# Mutating a minibinder against a Lactobacillales transcriptional regulatory protein

The target is a transcriptional regulatory protein from Lactobacillales.

Target sequence: AATNILIVEDDPMVQFIHRNYLEKIGTFDTIYSSETIADAKKLLASRSIQLVLLAIRLKDGNGIDFLTDLRRTKQTVDVILITAANEVNIVNDALHLGVIDYLIKPFTLERFEKSIQRYRTK

Starting binder sequence: SGIREKAARFLARALDEAEREGSPAPVAFVMKLARMFSNGLDEVKARPELTEEEADAILERVLARLQSEFGRYIEEFRRRGGKAPKGFD

Predicted starting complex, target first:
């Protein structure tokens, strides 16, 4: 079965690093990228996406608000949150929204692989 | 642009080297370097009066600084026995 991933991250070089990690793991079909929530919504509506890597701070809004909206509209796509250390309390409050894992920046390839493994064995 | 691609290749190699150190600190530093280059991209985007050549020159200087900073960080990291250096936060 296809596993298509969407990276939602407003920093293009950080997006590149996350894409590089995904490519090293190497078991995904298509990796989509979005710098904004608005574009992420368009991609989710128009493409088959199974997993979203979602940054909390984005140019056009808060990633937690975006996740809340997804769940309110019954969108059940799997989500891994990407957060800074000073945002952990916000993430803890958002865990009830049904996320696979959350990654605290900075993270290693090894830690990232563990999150992907949790997605695969859920 | 060619400079963005050059920066991406540097960051990928730097990340590989950082991962081989077996500590999260060098990886965190590479992430900081990525953000620094992205800030340079934002700067040139905010200045439409720049020619493509002028924008590239600015970004080439940013990339050169990142390469120098990474080299200095890794050297100091290893000198300290694999502990995060001070003055690079």
């Amino acid at each position: 079965a296809a596993t298509n991933i969407l990276i939602v991250e407003d920093d293009p070089m950080v997006q590149f690093i996350h894409r590089n990690y995904l490519e090293k793991i190497g078991t995904f079909d298509t990796i989509y990228s979005s710098e904004t929530i608005a574009d992420a919504k368009k991609l989710l509506a128009s493409r088959s996406i199974q997993l979203v890597l979602l940054a909390i701070r984005l140019k056009d809004g808060n990633g937690i608000d975006f996740l809340t909206d997804l769940r309110r509209t019954k969108q059940t796509v799997d989500v891994i949150l990407i957060t800074a250390a000073n945002e952990v309390n916000i993430v803890n409050d958002a865990l009830h929204l049904g996320v696979i894992d959350y990654l605290i920046k900075p993270f290693t390839l090894e830690r990232f692989e563990k999150s992907i493994q949790r997605y695969r064995t859920k | 642009s060619g400079i963005r691609e050059k920066a991406a290749r540097f960051l990928a190699r730097a990340l590989d080297e950082a991962e081989r150190e077996g500590s999260p600190a060098p990886v965190a530093f590479v992430m900081k370097l990525a953000r620094m280059f992205s800030n340079g991209l934002d700067e040139v985007k905010a200045r439409p009066e720049l020619t493509e050549e002028e924008a590239d020159a600015i970004l080439e200087r940013v990339l050169a600084r990142l390469q120098s900073e990474f080299g200095r960080y890794i050297e100091e990291f290893r000198r300290r026995g694999g502990k995060a250096p001070k003055g690079f936060d």

All structures and outcomes here are computed rather than measured, with each effect judged by comparing predicted interfaces.

## Trial 1: L15→G

With L15→G in helix 1, the binder scores far below the starting sequence, which is the working design. L15 rests against the target's Y21, whereas the glycine variant cannot be placed reliably. Glycine removes the side chain and tends to loosen helices, and either could be responsible.

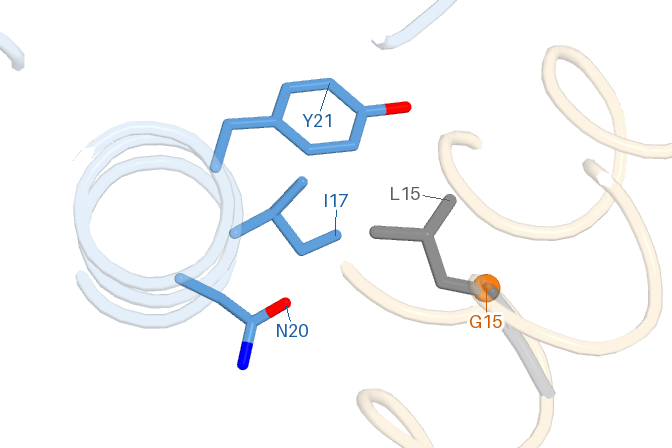
L15→G, laid onto the working design's pose near target I17, N20 and Y21, with the old side chain gray, the new one orange and target residues blue. Each close-up shows one of several predicted models, with close polar atoms joined by dashes; the text goes by what most predictions agree on, which may be fewer bonds.

## Trial 2: A8→F and E19→Y

Together, A8→F and E19→Y in helix 1 make a much poorer predicted binder. A8 originally touches target F16, while E19 hydrogen-bonds to target Y21 and the L109 backbone. The variant's position is uncertain. Tyrosine may be unable to reproduce those bonds, but the two mutations cannot be judged separately.

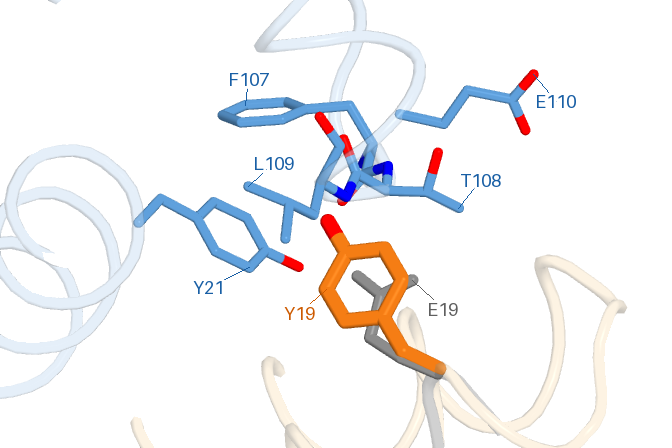
E19→Y, overlaid on the working design's pose beside target Y21, T108 and L109.

## Trial 3: L15→A and V27→A

The predicted effect of L15→A with V27→A is strongly negative. L15 meets target Y21, and V27, in helix 2, meets target T108. With both shortened, no dependable complex emerges, plausibly because too little nonpolar surface reaches the target.

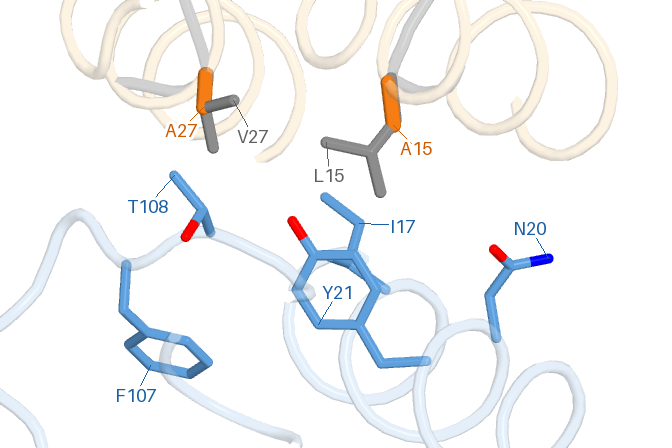
L15→A and V27→A, overlaid on the working design's pose near target I17, Y21 and T108.

## Trial 4: E19→S and A28→M

The variant carrying E19→S and A28→M scores far below the working design, and its placement is unresolved. Serine may be too short for E19's hydrogen bonds, while methionine could crowd the spot where A28, in helix 2, meets target P106.

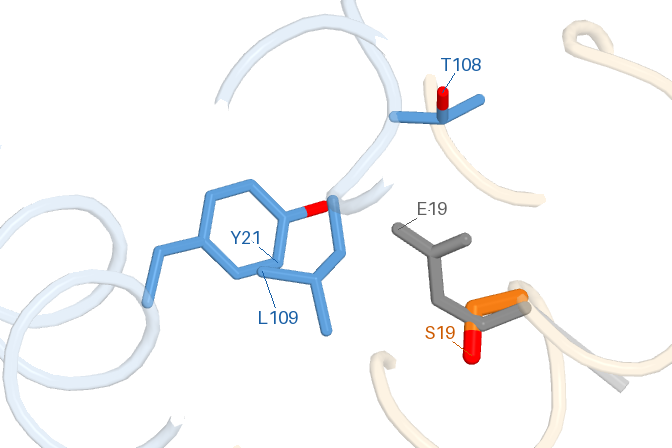
E19→S, superimposed on the working design's pose with target Y21, T108 and L109.

## Trial 5: E19→Q

E19→Q gives a poorer predicted binder. Glutamine keeps glutamate's size but loses its charge, suggesting that the carboxylate matters for accepting hydrogen bonds from target Y21 and the L109 backbone. The new contacts are too uncertain to confirm this.

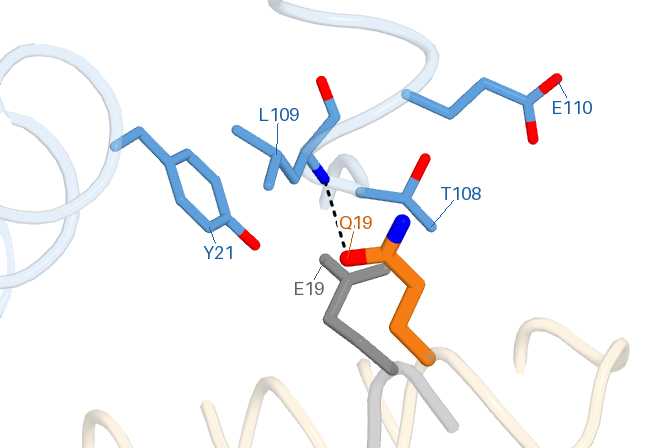
E19→Q beside target Y21, T108, L109 and E110.

## Trial 6: A8→L and S38→L

Combining A8→L with S38→L has a negative predicted effect. S38, in helix 2, hydrogen-bonds to target D11, which a leucine side chain cannot do. The added bulk beside target F16 may also contribute, and there is no trustworthy structure to settle the question.

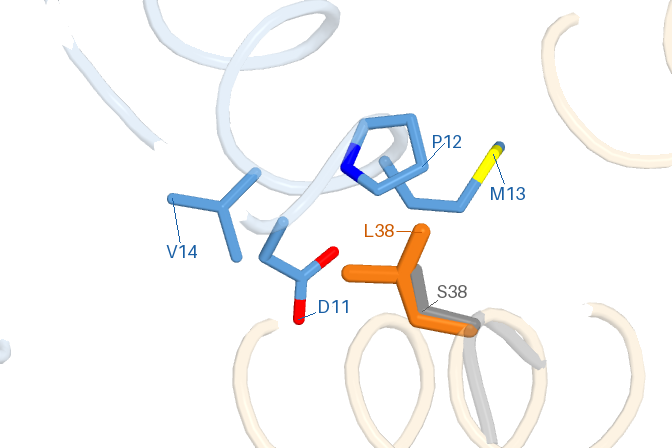
S38→L, laid onto the working design's pose near target D11, P12 and M13.

## Trial 7: L15→F

L15→F yields a far poorer predicted binder, with no clear placement on the target. Phenylalanine is hydrophobic like leucine, but its rigid ring may not fit beside target Y21. Taken with glycine, this suggests that the position needs a side chain of moderate size.

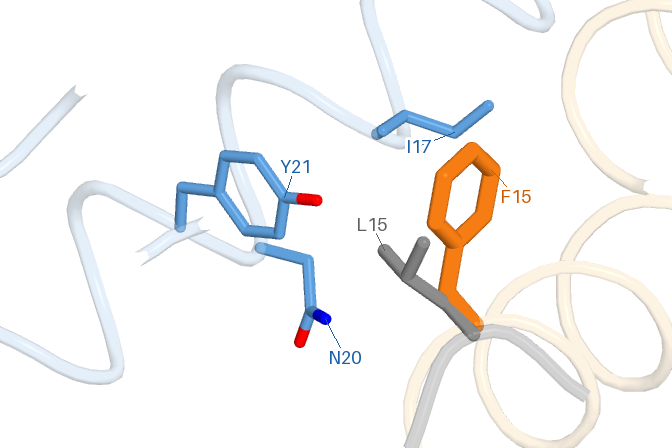
L15→F next to target I17, N20 and Y21.

## Trial 8: A34→T and L41→P

With A34→T and L41→P in helix 2, the binder scores far below the working design. A34 only grazes target M13 and I17, as L41 does target P12, so there is little contact to lose. The variant cannot be positioned with confidence. Proline may disrupt the helix, although threonine's part is unknown.

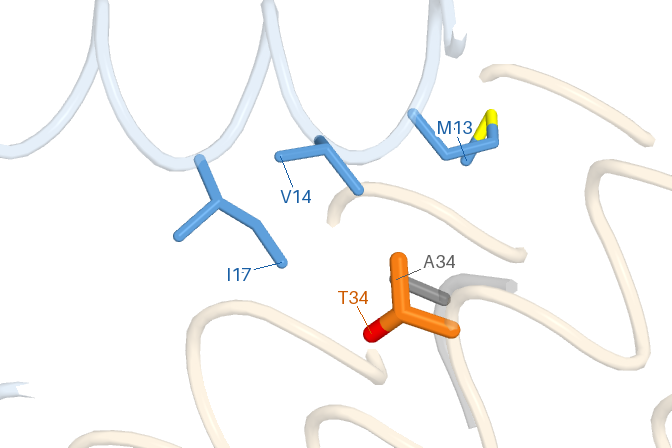
A34→T near target M13, V14 and I17.

## Trial 9: L41→Q

For L41→Q, the predicted effect is negative. Leucine's faint contact with target P12 does not explain this, and the variant's contacts are uncertain. One possibility is that leucine helps hold the binder's own fold together.

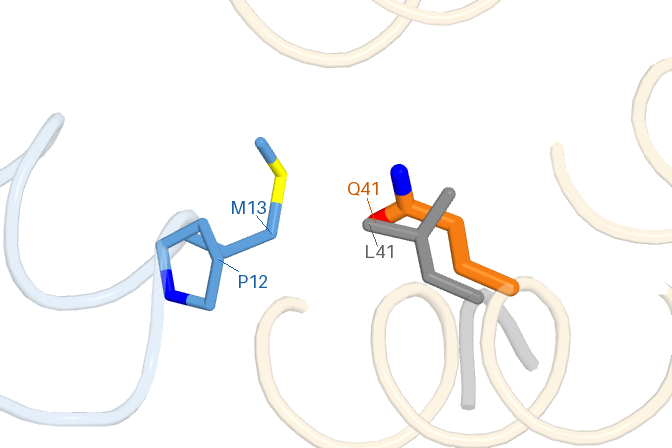
L41→Q beside target P12 and M13.

## Trial 10: V27→E

The V27→E variant is a much poorer predicted binder. Valine sits against target T108, while the glutamate version finds no reliable arrangement. A likely reason is the cost of partly burying a charge where a small nonpolar group fits.

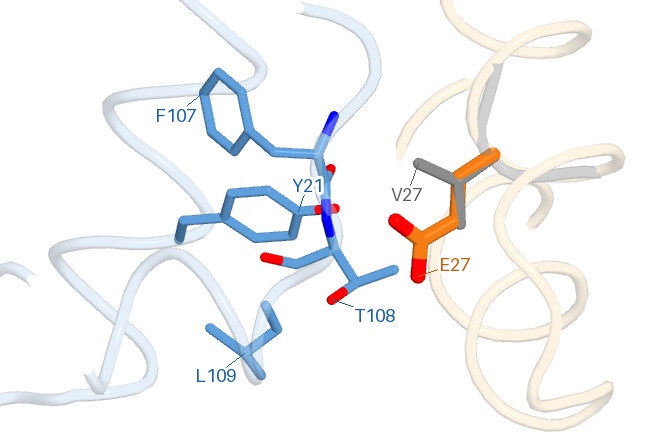
V27→E, overlaid on the working design's pose by target F107, T108 and L109.

## Trial 11: D16→Y

D16→Y, in helix 1, scores far below the working design. Aspartate forms a salt bridge with target K24, which neutral tyrosine cannot replace. With the new complex uncertain, either the lost charge or the added bulk could be at fault.

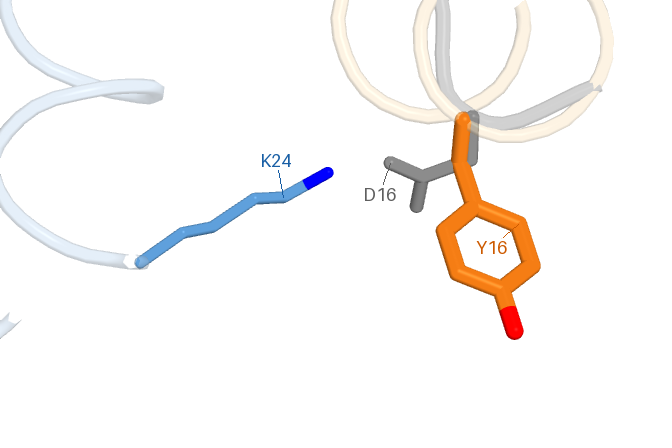
D16→Y, superimposed on the working design's pose near target K24.

## Trial 12: A8→K

A8→K makes a far better predicted binder. Like alanine, lysine lies against target F16, but its long hydrocarbon stem offers the ring more surface.

Contacts also change along helix 2. Binder M31 gains target V14, and binder S38 gains target P12. Target K59 now forms a salt bridge with binder D42 and is no longer close to the like-charged binder K45. The benefit may therefore come partly from a shift across the interface. A8→K joins the working design.

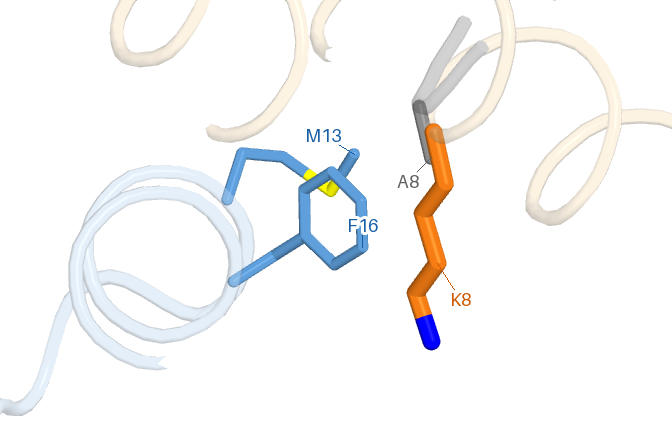
A8→K alongside target M13 and F16.

## Trial 13: M31→Y and N39→R

Adding M31→Y and N39→R in helix 2 has a positive predicted effect. Tyrosine keeps methionine's contacts with target V14, I17 and P106, reaches K105, and hydrogen-bonds to H18. A ring tipped with a hydroxyl seems well suited to this largely nonpolar patch with a polar partner nearby.

Neither N39 nor R39 touches the target consistently, and the salt bridge from binder D42 disappears. The contacts point toward tyrosine, though this trial alone cannot assign the credit. Both mutations are carried forward.

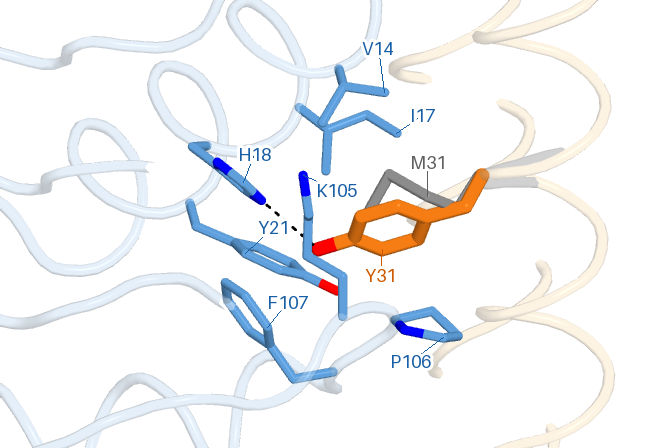
M31→Y among target V14, I17, H18, K105 and P106.

## Trial 14: L15→V

L15→V scores about level with the working design, which keeps leucine. Valine preserves the contact with target Y21 and adds one with I17. A medium-sized, branched hydrophobic side chain appears sufficient, at least in this improved background.

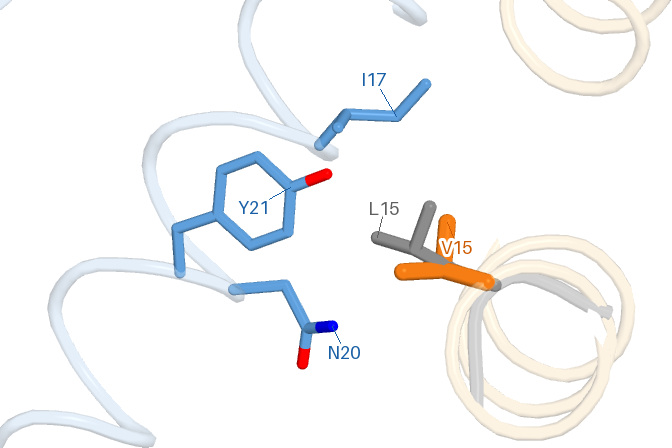
L15→V beside target I17, N20 and Y21.

## Trial 15: K8→Y and S38→F

The pair K8→Y and S38→F produces a far poorer predicted binder. In the working design, K8 leans on target M13 and F16, whereas Y8 only brushes F16. F38 touches target P12 and M13 but forfeits serine's hydrogen bonds to D11 and the M13 backbone.

Although some new contacts appear elsewhere, binder L11, A12 and Y31 lose target M13, F16 and V14, respectively. The added bulk may push the helices out of position, but neither mutation can be singled out.

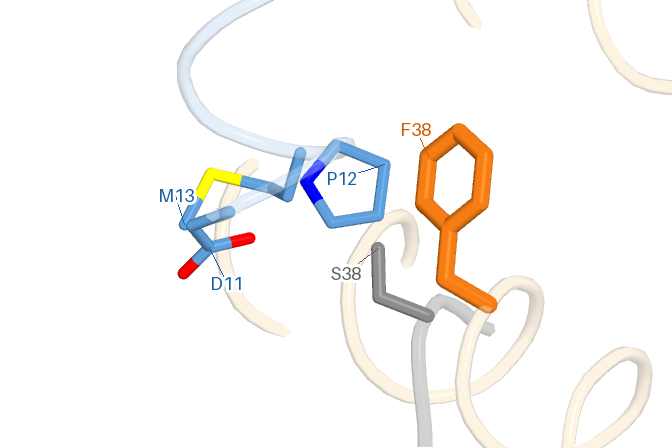
S38→F near target D11, P12 and M13.

## Trial 16: V30→I

The predicted effect of V30→I, in helix 2, is roughly neutral, and valine stays. Both side chains merely skim target I17, so the extra carbon seems to add little. Binder E19 loses its hydrogen bond to target Y21 without an evident penalty.

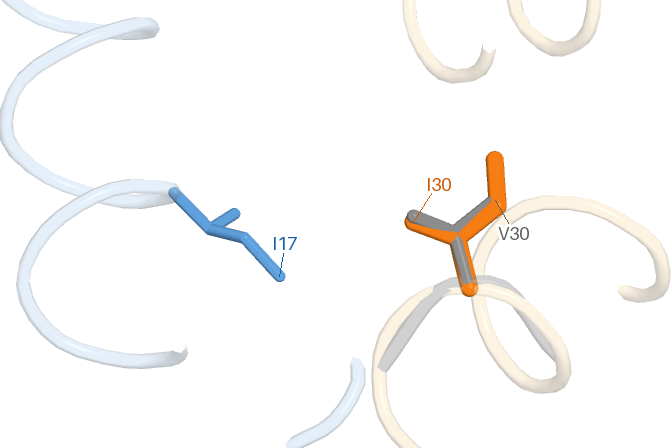
V30→I next to target I17.

## Trial 17: K8→F and D16→E

With K8→F and D16→E, the binder scores about the same as the working design, and neither mutation is kept. Phenylalanine retains lysine's contacts with target M13 and F16, hinting that position 8 supplies surface more than charge.

E16 hardly reaches target K24, and binder S38 loses its contact with target P12 and its bond to the M13 backbone. These losses may be tolerable here, or the two mutations may offset each other.

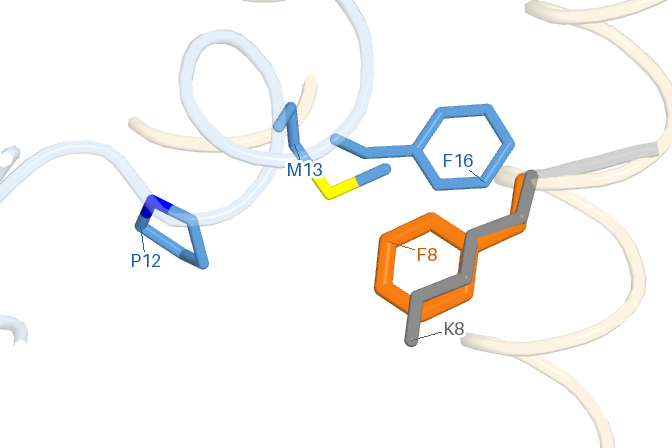
K8→F alongside target P12, M13 and F16.

## Trial 18: Y31→I

Y31→I scores below the working design. Isoleucine still meets target I17 and P106 but gives up V14, K105 and the hydrogen bond to H18. Because binder R39 is unchanged, this comparison supports a role for tyrosine itself, probably through both its reach and its hydroxyl.

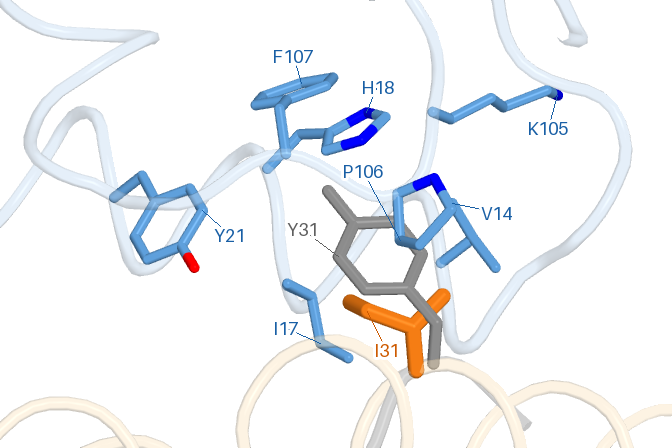
Y31→I among target V14, I17, H18, K105 and P106.

## The final design and what the target wants

The best design in the series carries A8→K, M31→Y and N39→R. It scores far above the start, and its interface is predicted with confidence.

Final binder sequence: SGIREKAKRFLARALDEAEREGSPAPVAFVYKLARMFSRGLDEVKARPELTEEEADAILERVLARLQSEFGRYIEEFRRRGGKAPKGFD

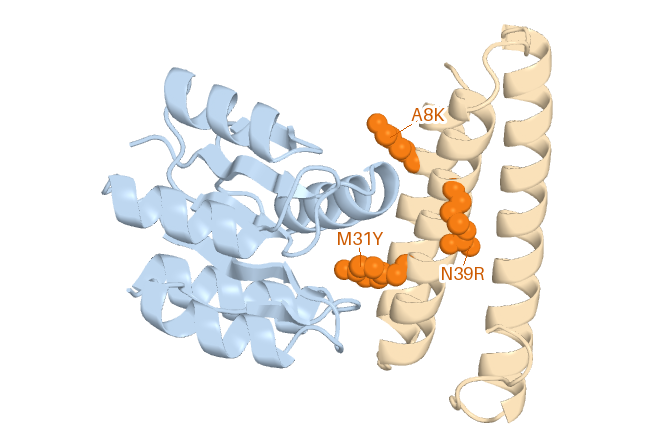
The whole final complex, with the target pale blue, the binder pale orange and the side chains that differ from the start as orange spheres.

The predictions favor a binder whose helices cover the target's nonpolar surface around M13, F16, I17, Y21 and P106. In helix 1, they favor lysine over alanine at position 8, where phenylalanine may also serve, and leucine or valine at 15. In helix 2, they favor tyrosine at 31, combining broad contact with a hydrogen bond to target H18. The best design also keeps compact nonpolar residues at 27 and 28, and leucine at 41.

Among the binder's polar residues, the predictions favor glutamate at 19 for the target's L109 backbone and an acidic residue at 16 near target K24. Serine at 38 appears to suit target D11, although it is only ever changed alongside position 8. The predictions argue against glycine or phenylalanine at 15, tyrosine at 16 and a negative charge at 27. On the weaker evidence of paired mutations, they also discourage bulky hydrophobic residues at 38 and proline within helix 2.